# Fitting a minibinder to an acyl carrier protein

An acidic surface with exposed hydrophobic side chains poses an awkward problem: a binder has to cover the greasy parts without stranding the neighbouring polar groups away from water. The site on this acyl carrier protein from Eubacteriales was such a surface, and its partner was a 93-residue minibinder. All structures and changes in binding were computed, and none was checked by experiment.

Target sequence, possibly one domain of the protein: MNDKLLEILDGTIGKQLTVNIAKIGEKDNLFDYGLDSIGFINVVIELEKQYDIFIDEDDLDLDTFNNIEHIRKYVQQKVDEKEL

Starting binder: SKMKAYIEFFKKDFPDTPEFDILFDLMEKLLDLAKELGLSDEEEDRFIEDAKEVMRKRYEELKKEYGLEGNEEADRDFENLLQVLDFLARRFN

The two are predicted to dock like this:
């Protein structure tokens, strides 16, 4: 695995997921694959730590912040904004 | 509210028991108070620690009332609840 985001997710919640994270489609809802509330909290905190960003409540929507595609796009956007 | 929606979402992963219903109600009241007070960052840190202590004292009472002394699973669930309180307080201040 040579994807920083996938490495972070696997290290944070991989043990609770029902399948290997590499087999989860990027548009699939992670809560359908075993992500729970504490796992979600830990993902948010770990993303903030690893990318040195803050994810505020306006950006945390359970209907959208639930899959790899959205998280990847969101994190890339926040990192790009920080580096400008 | 968005905070209430998150509280209900998180509650599904906790025991469906009277003691945890009481703890979640207390947590929601503490979070509502924090929002009403409009805390600075420094005040927020202090509030969160005080809120956790209020929660701990209530949990000790509930452990006696509901016979949970020595219940490692309940203790773990309670520590997770404090994690939820900390998370929500910092995002919905």
């Amino acid at each position: 695995m040579n994807d920083k985001l996938l490495e972070i997710l696997d290290g944070t919640i991989g043990k609770q997921l029902t399948v290997n994270i590499a087999k989860i489609g990027e548009k699939d809802n992670l809560f359908d694959y075993g992500l729970d509330s504490i796992g979600f909290i830990n993902v948010v905190i770990e993303l903030e730590k690893q990318y040195d960003i803050f994810i505020d409540e306006d950006d945390l929507d359970l209907d959208t912040f639930n899959n790899i595609e959205h998280i990847r796009k969101y994190v890339q956007q926040k990192v790009d904004e920080k580096e400008l | 509210s968005k905070m209430k929606a998150y509280i209900e979402f998180f509650k599904k992963d906790f025991p469906d028991t009277p003691e945890f219903d009481i703890l979640f109600d207390l947590m929601e009241k503490l979070l509502d108070l924090a929002k009403e007070l409009g805390l600075s960052d420094e005040e927020e840190d202090r509030f969160i620690e005080d809120a956790k202590e209020v929660m701990r004292k209530r949990y000790e009472e509930l452990k006696k009332e509901y016979g949970l002394e020595g219940n490692e699973e309940a203790d773990r669930d309670f520590e997770n609840l404090l994690q939820v309180l900390d998370f929500l307080a910092r995002r919905f201040n």

In the starting model, binder helix 1 brought K2, Y6, F9, F10 and D13 to the target, while helix 4 brought N80, Q83, V84, F87 and R91, followed by F92 in a loop. Each design was made from the reference, meaning the best sequence so far, and compared with it.

## Helix 1 beside target F31 and S37

F9A was worth a look, because it was predicted to impair binding. The binder's phenylalanine had rested against target F31 and L62, whereas alanine only grazed S37 and L62. Removing the ring probably uncovered a hydrophobic patch, and F9 stayed.

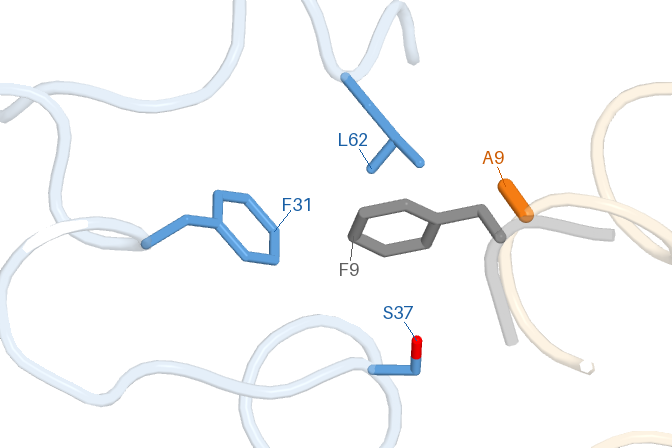
F9A beside target F31, S37 and L62, with the old side chain gray, the new one orange and target residues blue. These views use one predicted model apiece and draw its polar contacts as dashes; the text follows the consensus of the predictions, so the two can differ.

The D13Q design was a worse predicted binder than the reference. Binder D13 had hydrogen-bonded to both the backbone and the side chain of target S37, a job that suits a short carboxylate. Glutamine is longer and neutral, but the complex could not be modelled reliably, so loss of that fit was only an inference.

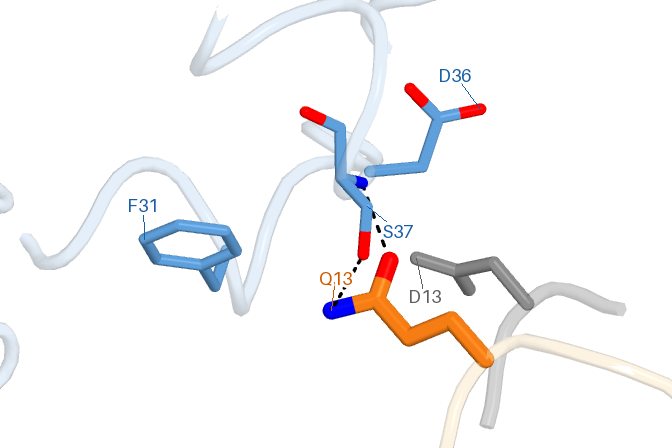
D13Q near target F31, D36 and S37.

## Helix 4 and the interface edges

Swapping in R91Q left a much weaker binder in the prediction. The arginine had formed a salt bridge with target E48 and lain against F54. No dependable structure emerged for glutamine, which lacks the charge and may have been too short to serve both partners.

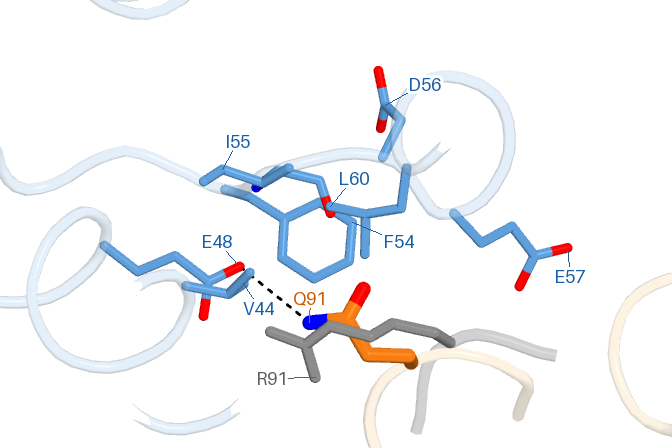
R91Q among target residues including E48, F54 and E57.

For D16K+Q83I+F92L, the interface was computed to bind about as well as before. Binder position 16 made no lasting contact in either form. I83 traded a hydrogen bond to target N42 for packing against I38 and I41, L92 still touched target E57, and binder R91 gained a backbone hydrogen bond to that glutamate. The substitutions could have been individually neutral or have cancelled out, and none was kept.

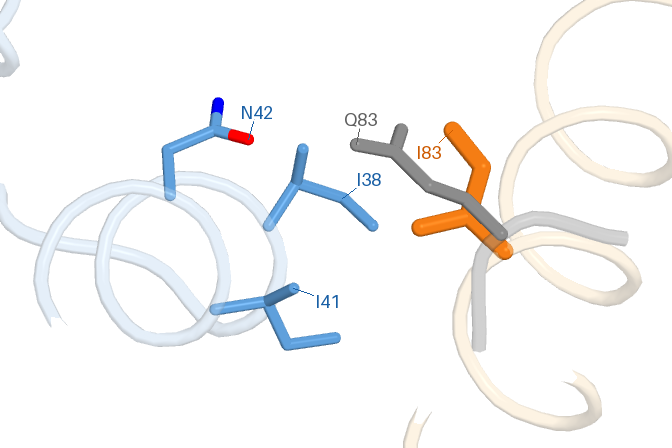
Q83I beside target I38, I41 and N42.

F9Y+D13R+F92V sharply impaired predicted binding. The original residues had met target F31 and L62, S37, and E57 respectively, and their replacements could not be placed with confidence. A long cation in place of the aspartate was a plausible culprit, though this design did not isolate it.

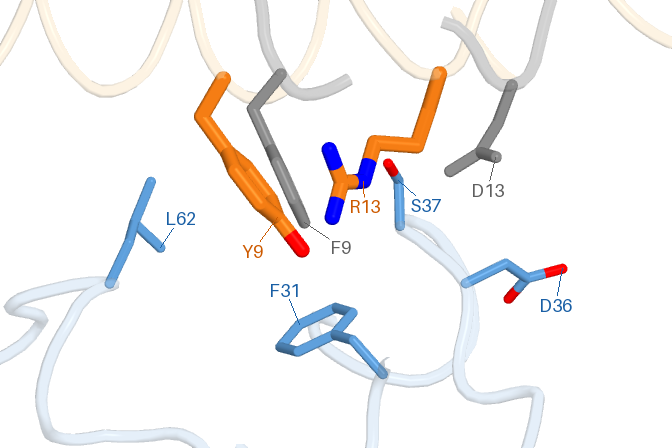
F9Y and D13R with target F31, D36, S37 and L62.

The R91N design was modelled as a far worse binder than the reference, still the starting sequence. Its binding geometry was uncertain, but asparagine is even shorter than glutamine and presumably could not replace arginine's contacts with target E48 and F54 either.

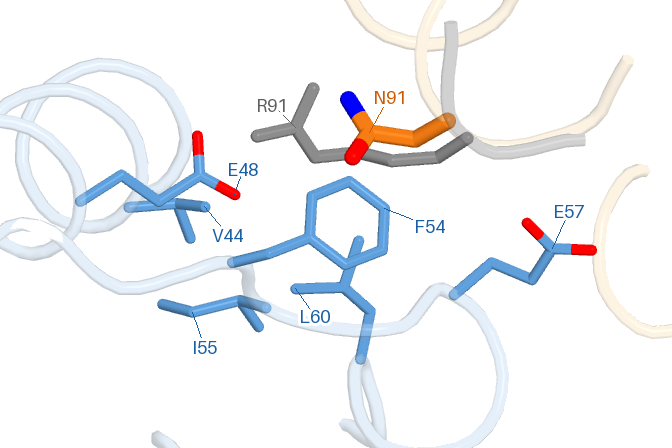
R91N with target V44, E48, F54 and their neighbours.

## The surface around target I41 and L60

Swapping in Q83L gave a stronger predicted binder, which became the reference. Leucine gave up the hydrogen bond to target N42 and settled against I41. Elsewhere, binder F9 picked up target S37 and binder F10 lost target F40. A surface hydrogen bond competes with water, so covering the isoleucine may well have been worth more.

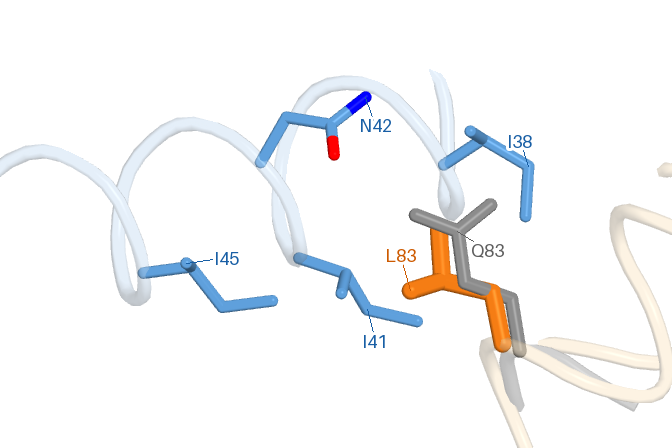
Q83L beside target I38, I41, N42 and I45.

For F9M+F10L+F87Y, the interface was expected to bind far worse. Together these binder phenylalanines had covered target F31, S37, I41, V44, L60 and L62. Reshaping so much hydrophobic surface likely spoiled the fit, but there was no trustworthy structure and no way to divide the blame.

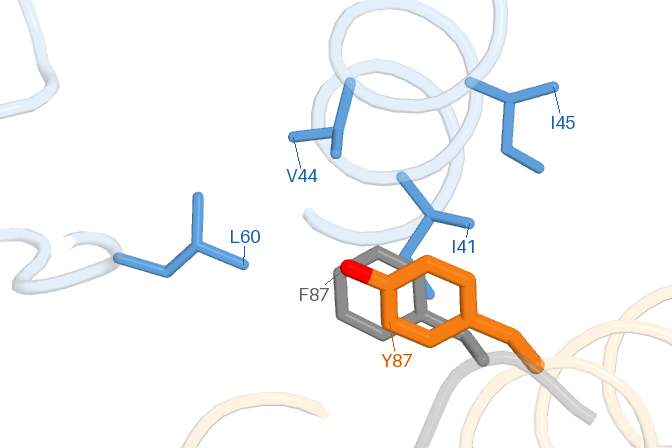
F87Y with target I41, V44, I45 and L60.

V84L deserved attention because it lowered predicted affinity. Both side chains touched target I41. With leucine, binder F10 and F87 gained target F40 and I45 respectively, but binder K2 lost its hydrogen bond to the target L60 backbone and binder Y6 left target L62. The extra bulk may have shifted the whole binder, and valine was retained.

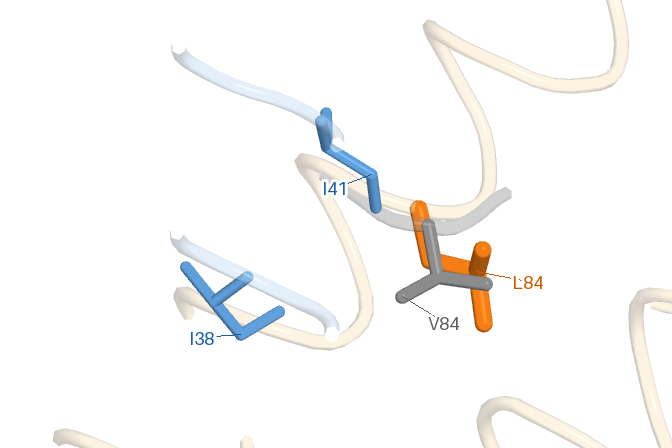
V84L beside target I38 and I41.

The F87L design was a far poorer binder than the reference by prediction. The ring had spanned target I41, V44 and L60, and the leucine version yielded no convincing complex. Hydrophobicity alone was apparently insufficient, perhaps because leucine lacks the ring's reach and flat face.

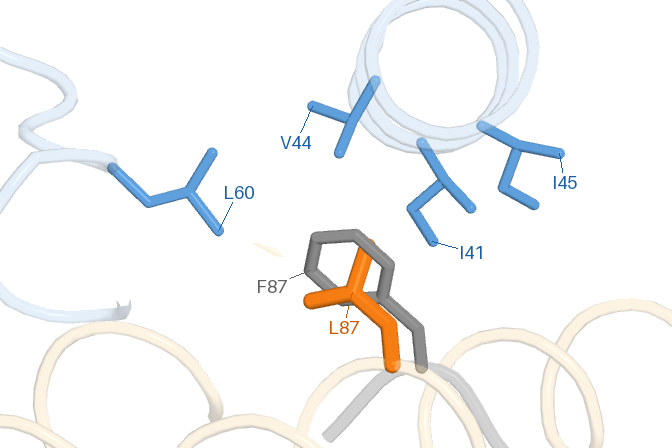
F87L amid target I41, V44, I45 and L60.

Introducing Y6F strengthened predicted binding, and it joined Q83L in the reference. The tyrosine had hydrogen-bonded to the backbone of target L60 while touching L60 and L62. Phenylalanine lost that bond, kept the packing and also reached target F40. The hydroxyl may have cost more to desolvate than it repaid, or held the ring away from a better seat.

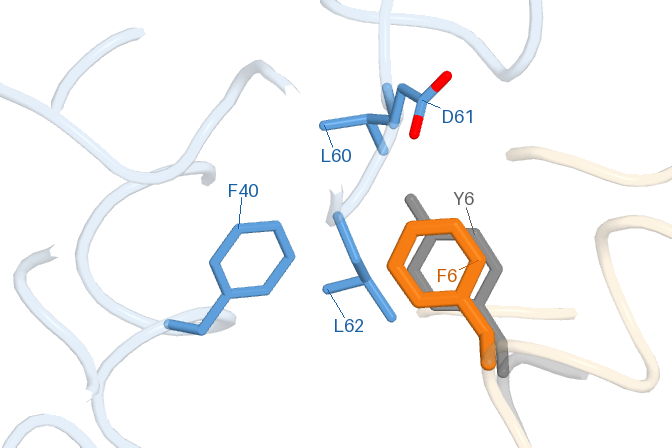
Y6F with target F40, L60, D61 and L62.

## Across both binding helices

For D13E+L83Y+R91N, computed binding was much worse. In the reference, binder D13 held target S37, binder L83 now lay against target I38 and I41, and binder R91 engaged target E48, F54 and the I55 backbone. The new arrangement was unresolved. R91N had already been very damaging alone, so little could be concluded about its companions.

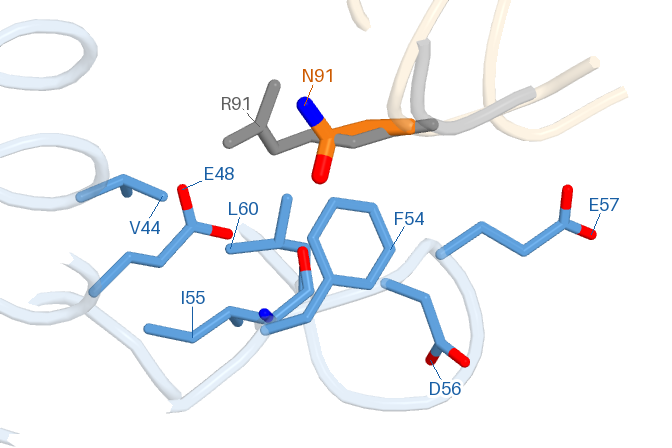
R91N, with the variant laid onto the earlier design's pose, near target E48, F54 and I55.

F10Y was instructive, because it severely impaired predicted binding. The ring kept target S37 and I41 but lost F40, which it had touched in the current reference. Binder K2 and R91 also lost hydrogen bonds to the target backbone at L60 and I55, and binder D13 no longer nestled against target S37. The added hydroxyl probably found neither room nor a partner, disturbing the wider interface.

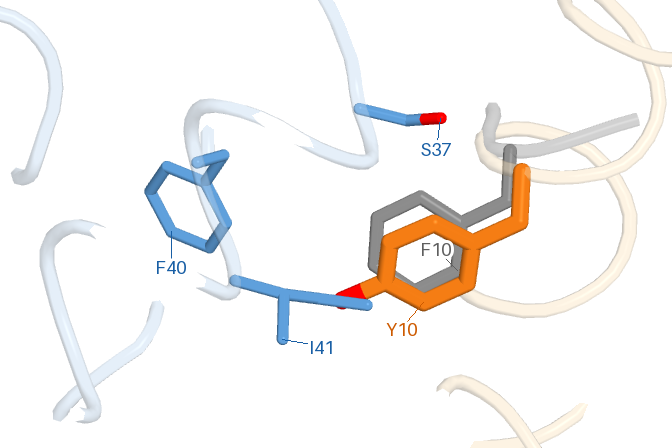
F10Y beside target S37, F40 and I41.

The K2L+L83I+F92L design was predicted to be a much worse binder than the reference. Binder K2 had hydrogen-bonded to the target backbone at E57 and L60 and touched D61, whereas leucine merely leaned on E57. I83 kept target I38 and I41, L92 only brushed target E57, and binder R91 gained a backbone bond to it. Since I83 and L92 had appeared in a neutral design, suspicion fell on K2L, without proof.

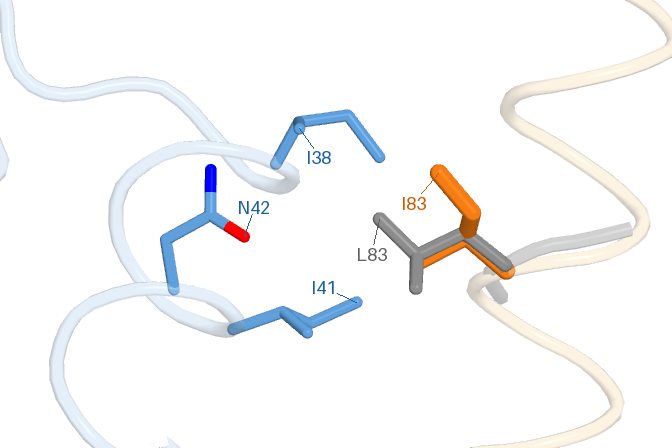
L83I near target I38, I41 and N42.

Swapping in F10E+D13E+F87M left the binder far weaker in the calculation, with no reliable placement. Glutamate at binder position 10 would bring charge to where a ring had covered target F40 and I41, which seemed costly on an acidic protein. Lengthening the binder's D13 at target S37, or removing its F87 ring, could also have contributed.

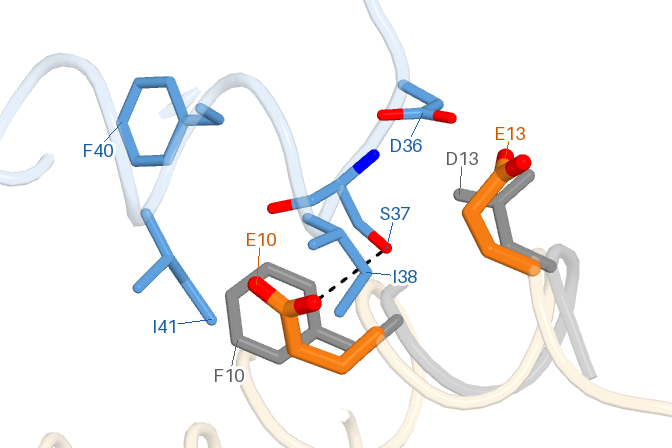
F10E and D13E with target D36, S37, I38, F40 and I41.

For F6I+F87I+R90H, the interface was predicted to bind far less well. Binder F6 and F87 had both met target L60 and nearby hydrophobic residues, while binder R90 had scarcely reached target F54. The model was too uncertain to show new contacts, but branched isoleucines were plausibly poor substitutes for the rings.

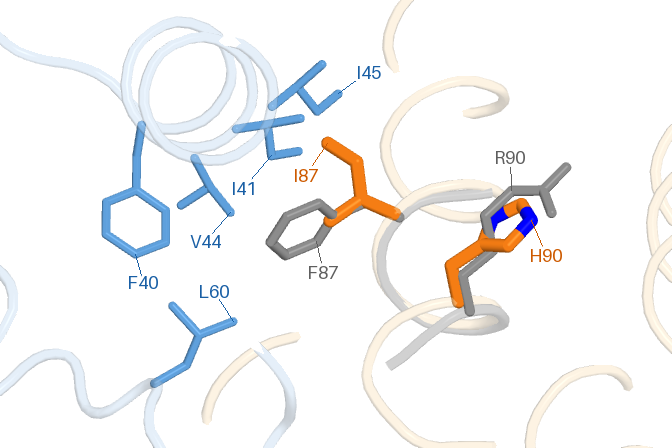
F87I and R90H, with the variant laid onto the earlier design's pose, near target I41, V44, I45 and L60.

## The binder's C-terminus beside target E48 and E57

A5K+R91H+N93Q merited a look, because it improved predicted binding, and all three substitutions entered the reference. Histidine replaced the salt bridge to target E48 with a hydrogen bond, dropped the I55 backbone bond, and fitted against E48, F54 and L60. Binder positions 5 and 93 had lacked stable contacts; now K5 skimmed target L62 and Q93 made a backbone hydrogen bond to target E57. Target L60 also exchanged binder F87 for F92. Histidine seemed able to take over arginine's role, although the gain could not be assigned to any one substitution.

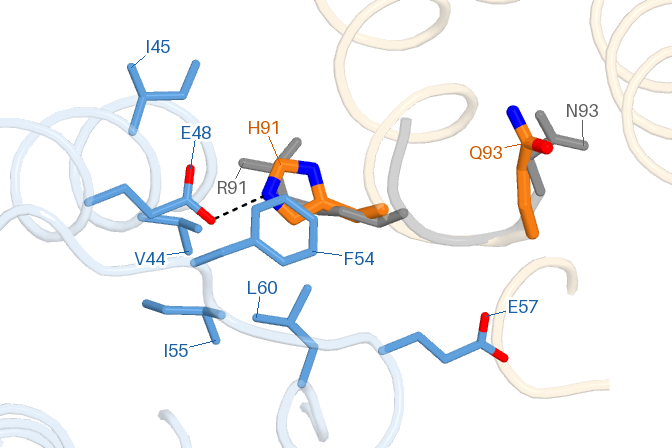
R91H and N93Q among target residues including E48, F54, E57 and L60.

The H91Q design was a far worse predicted binder than the reference and was not kept. Glutamine left target E48 and F54, bonding instead to the E57 backbone and touching E57 and L60. Binder R90 formed a salt bridge with target E48, and binder F9 and F87 gained packing, but binder F6 and F10 both lost target F40 and binder D13 lost its packing against target S37. Pairing with E48 from a neighbouring position apparently did not compensate.

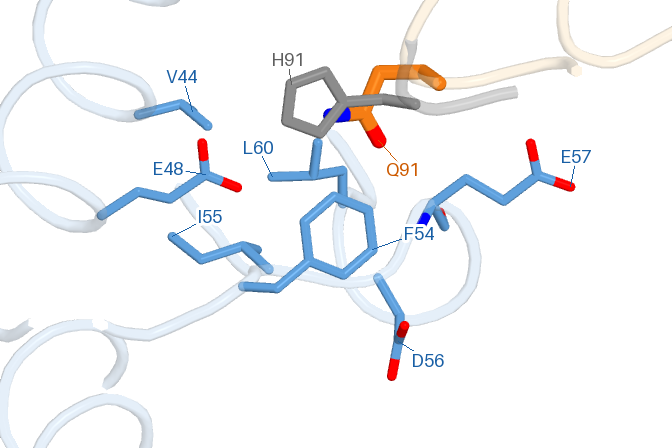
H91Q with target E48, F54, E57, L60 and their neighbours.

## The interface as a whole

The best design was A5K+Y6F+Q83L+R91H+N93Q, predicted to bind far better than the start through a confidently modelled interface.

Its sequence: SKMKKFIEFFKKDFPDTPEFDILFDLMEKLLDLAKELGLSDEEEDRFIEDAKEVMRKRYEELKKEYGLEGNEEADRDFENLLLVLDFLARHFQ

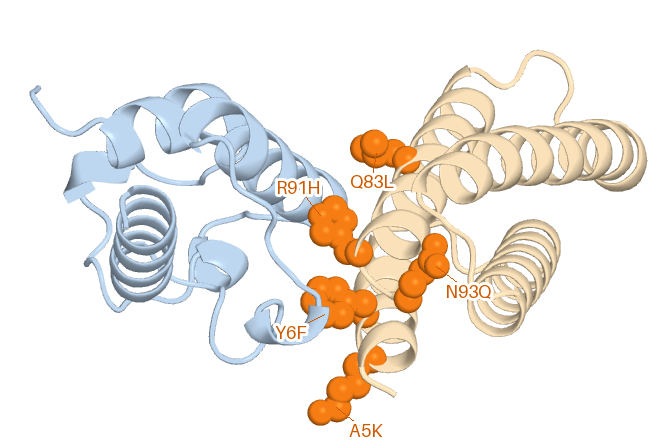
The whole final complex, with the target pale blue, the binder pale orange and side chains that differ from the start as orange spheres.

The predictions favored a core of phenylalanines at binder positions 6, 9, 10 and 87, covering target F31, F40, I41, V44, L60 and L62. Beside it they preferred leucine to glutamine at binder position 83, over target I38 and I41, and valine to leucine at position 84.

Around that core, they favored well-placed polar groups: binder D13 at target S37 and, on less direct evidence, binder K2 at the target backbone of E57 and L60. Binder position 91 did best with a side chain that both bonded to target E48 and lay against F54, as arginine did and as histidine did in the company of K5 and Q93.

The changes to avoid, by prediction, were smaller side chains in place of the core rings, hydroxyls on the rings at binder positions 6 and especially 10, glutamine at 13, and glutamine or asparagine at 91.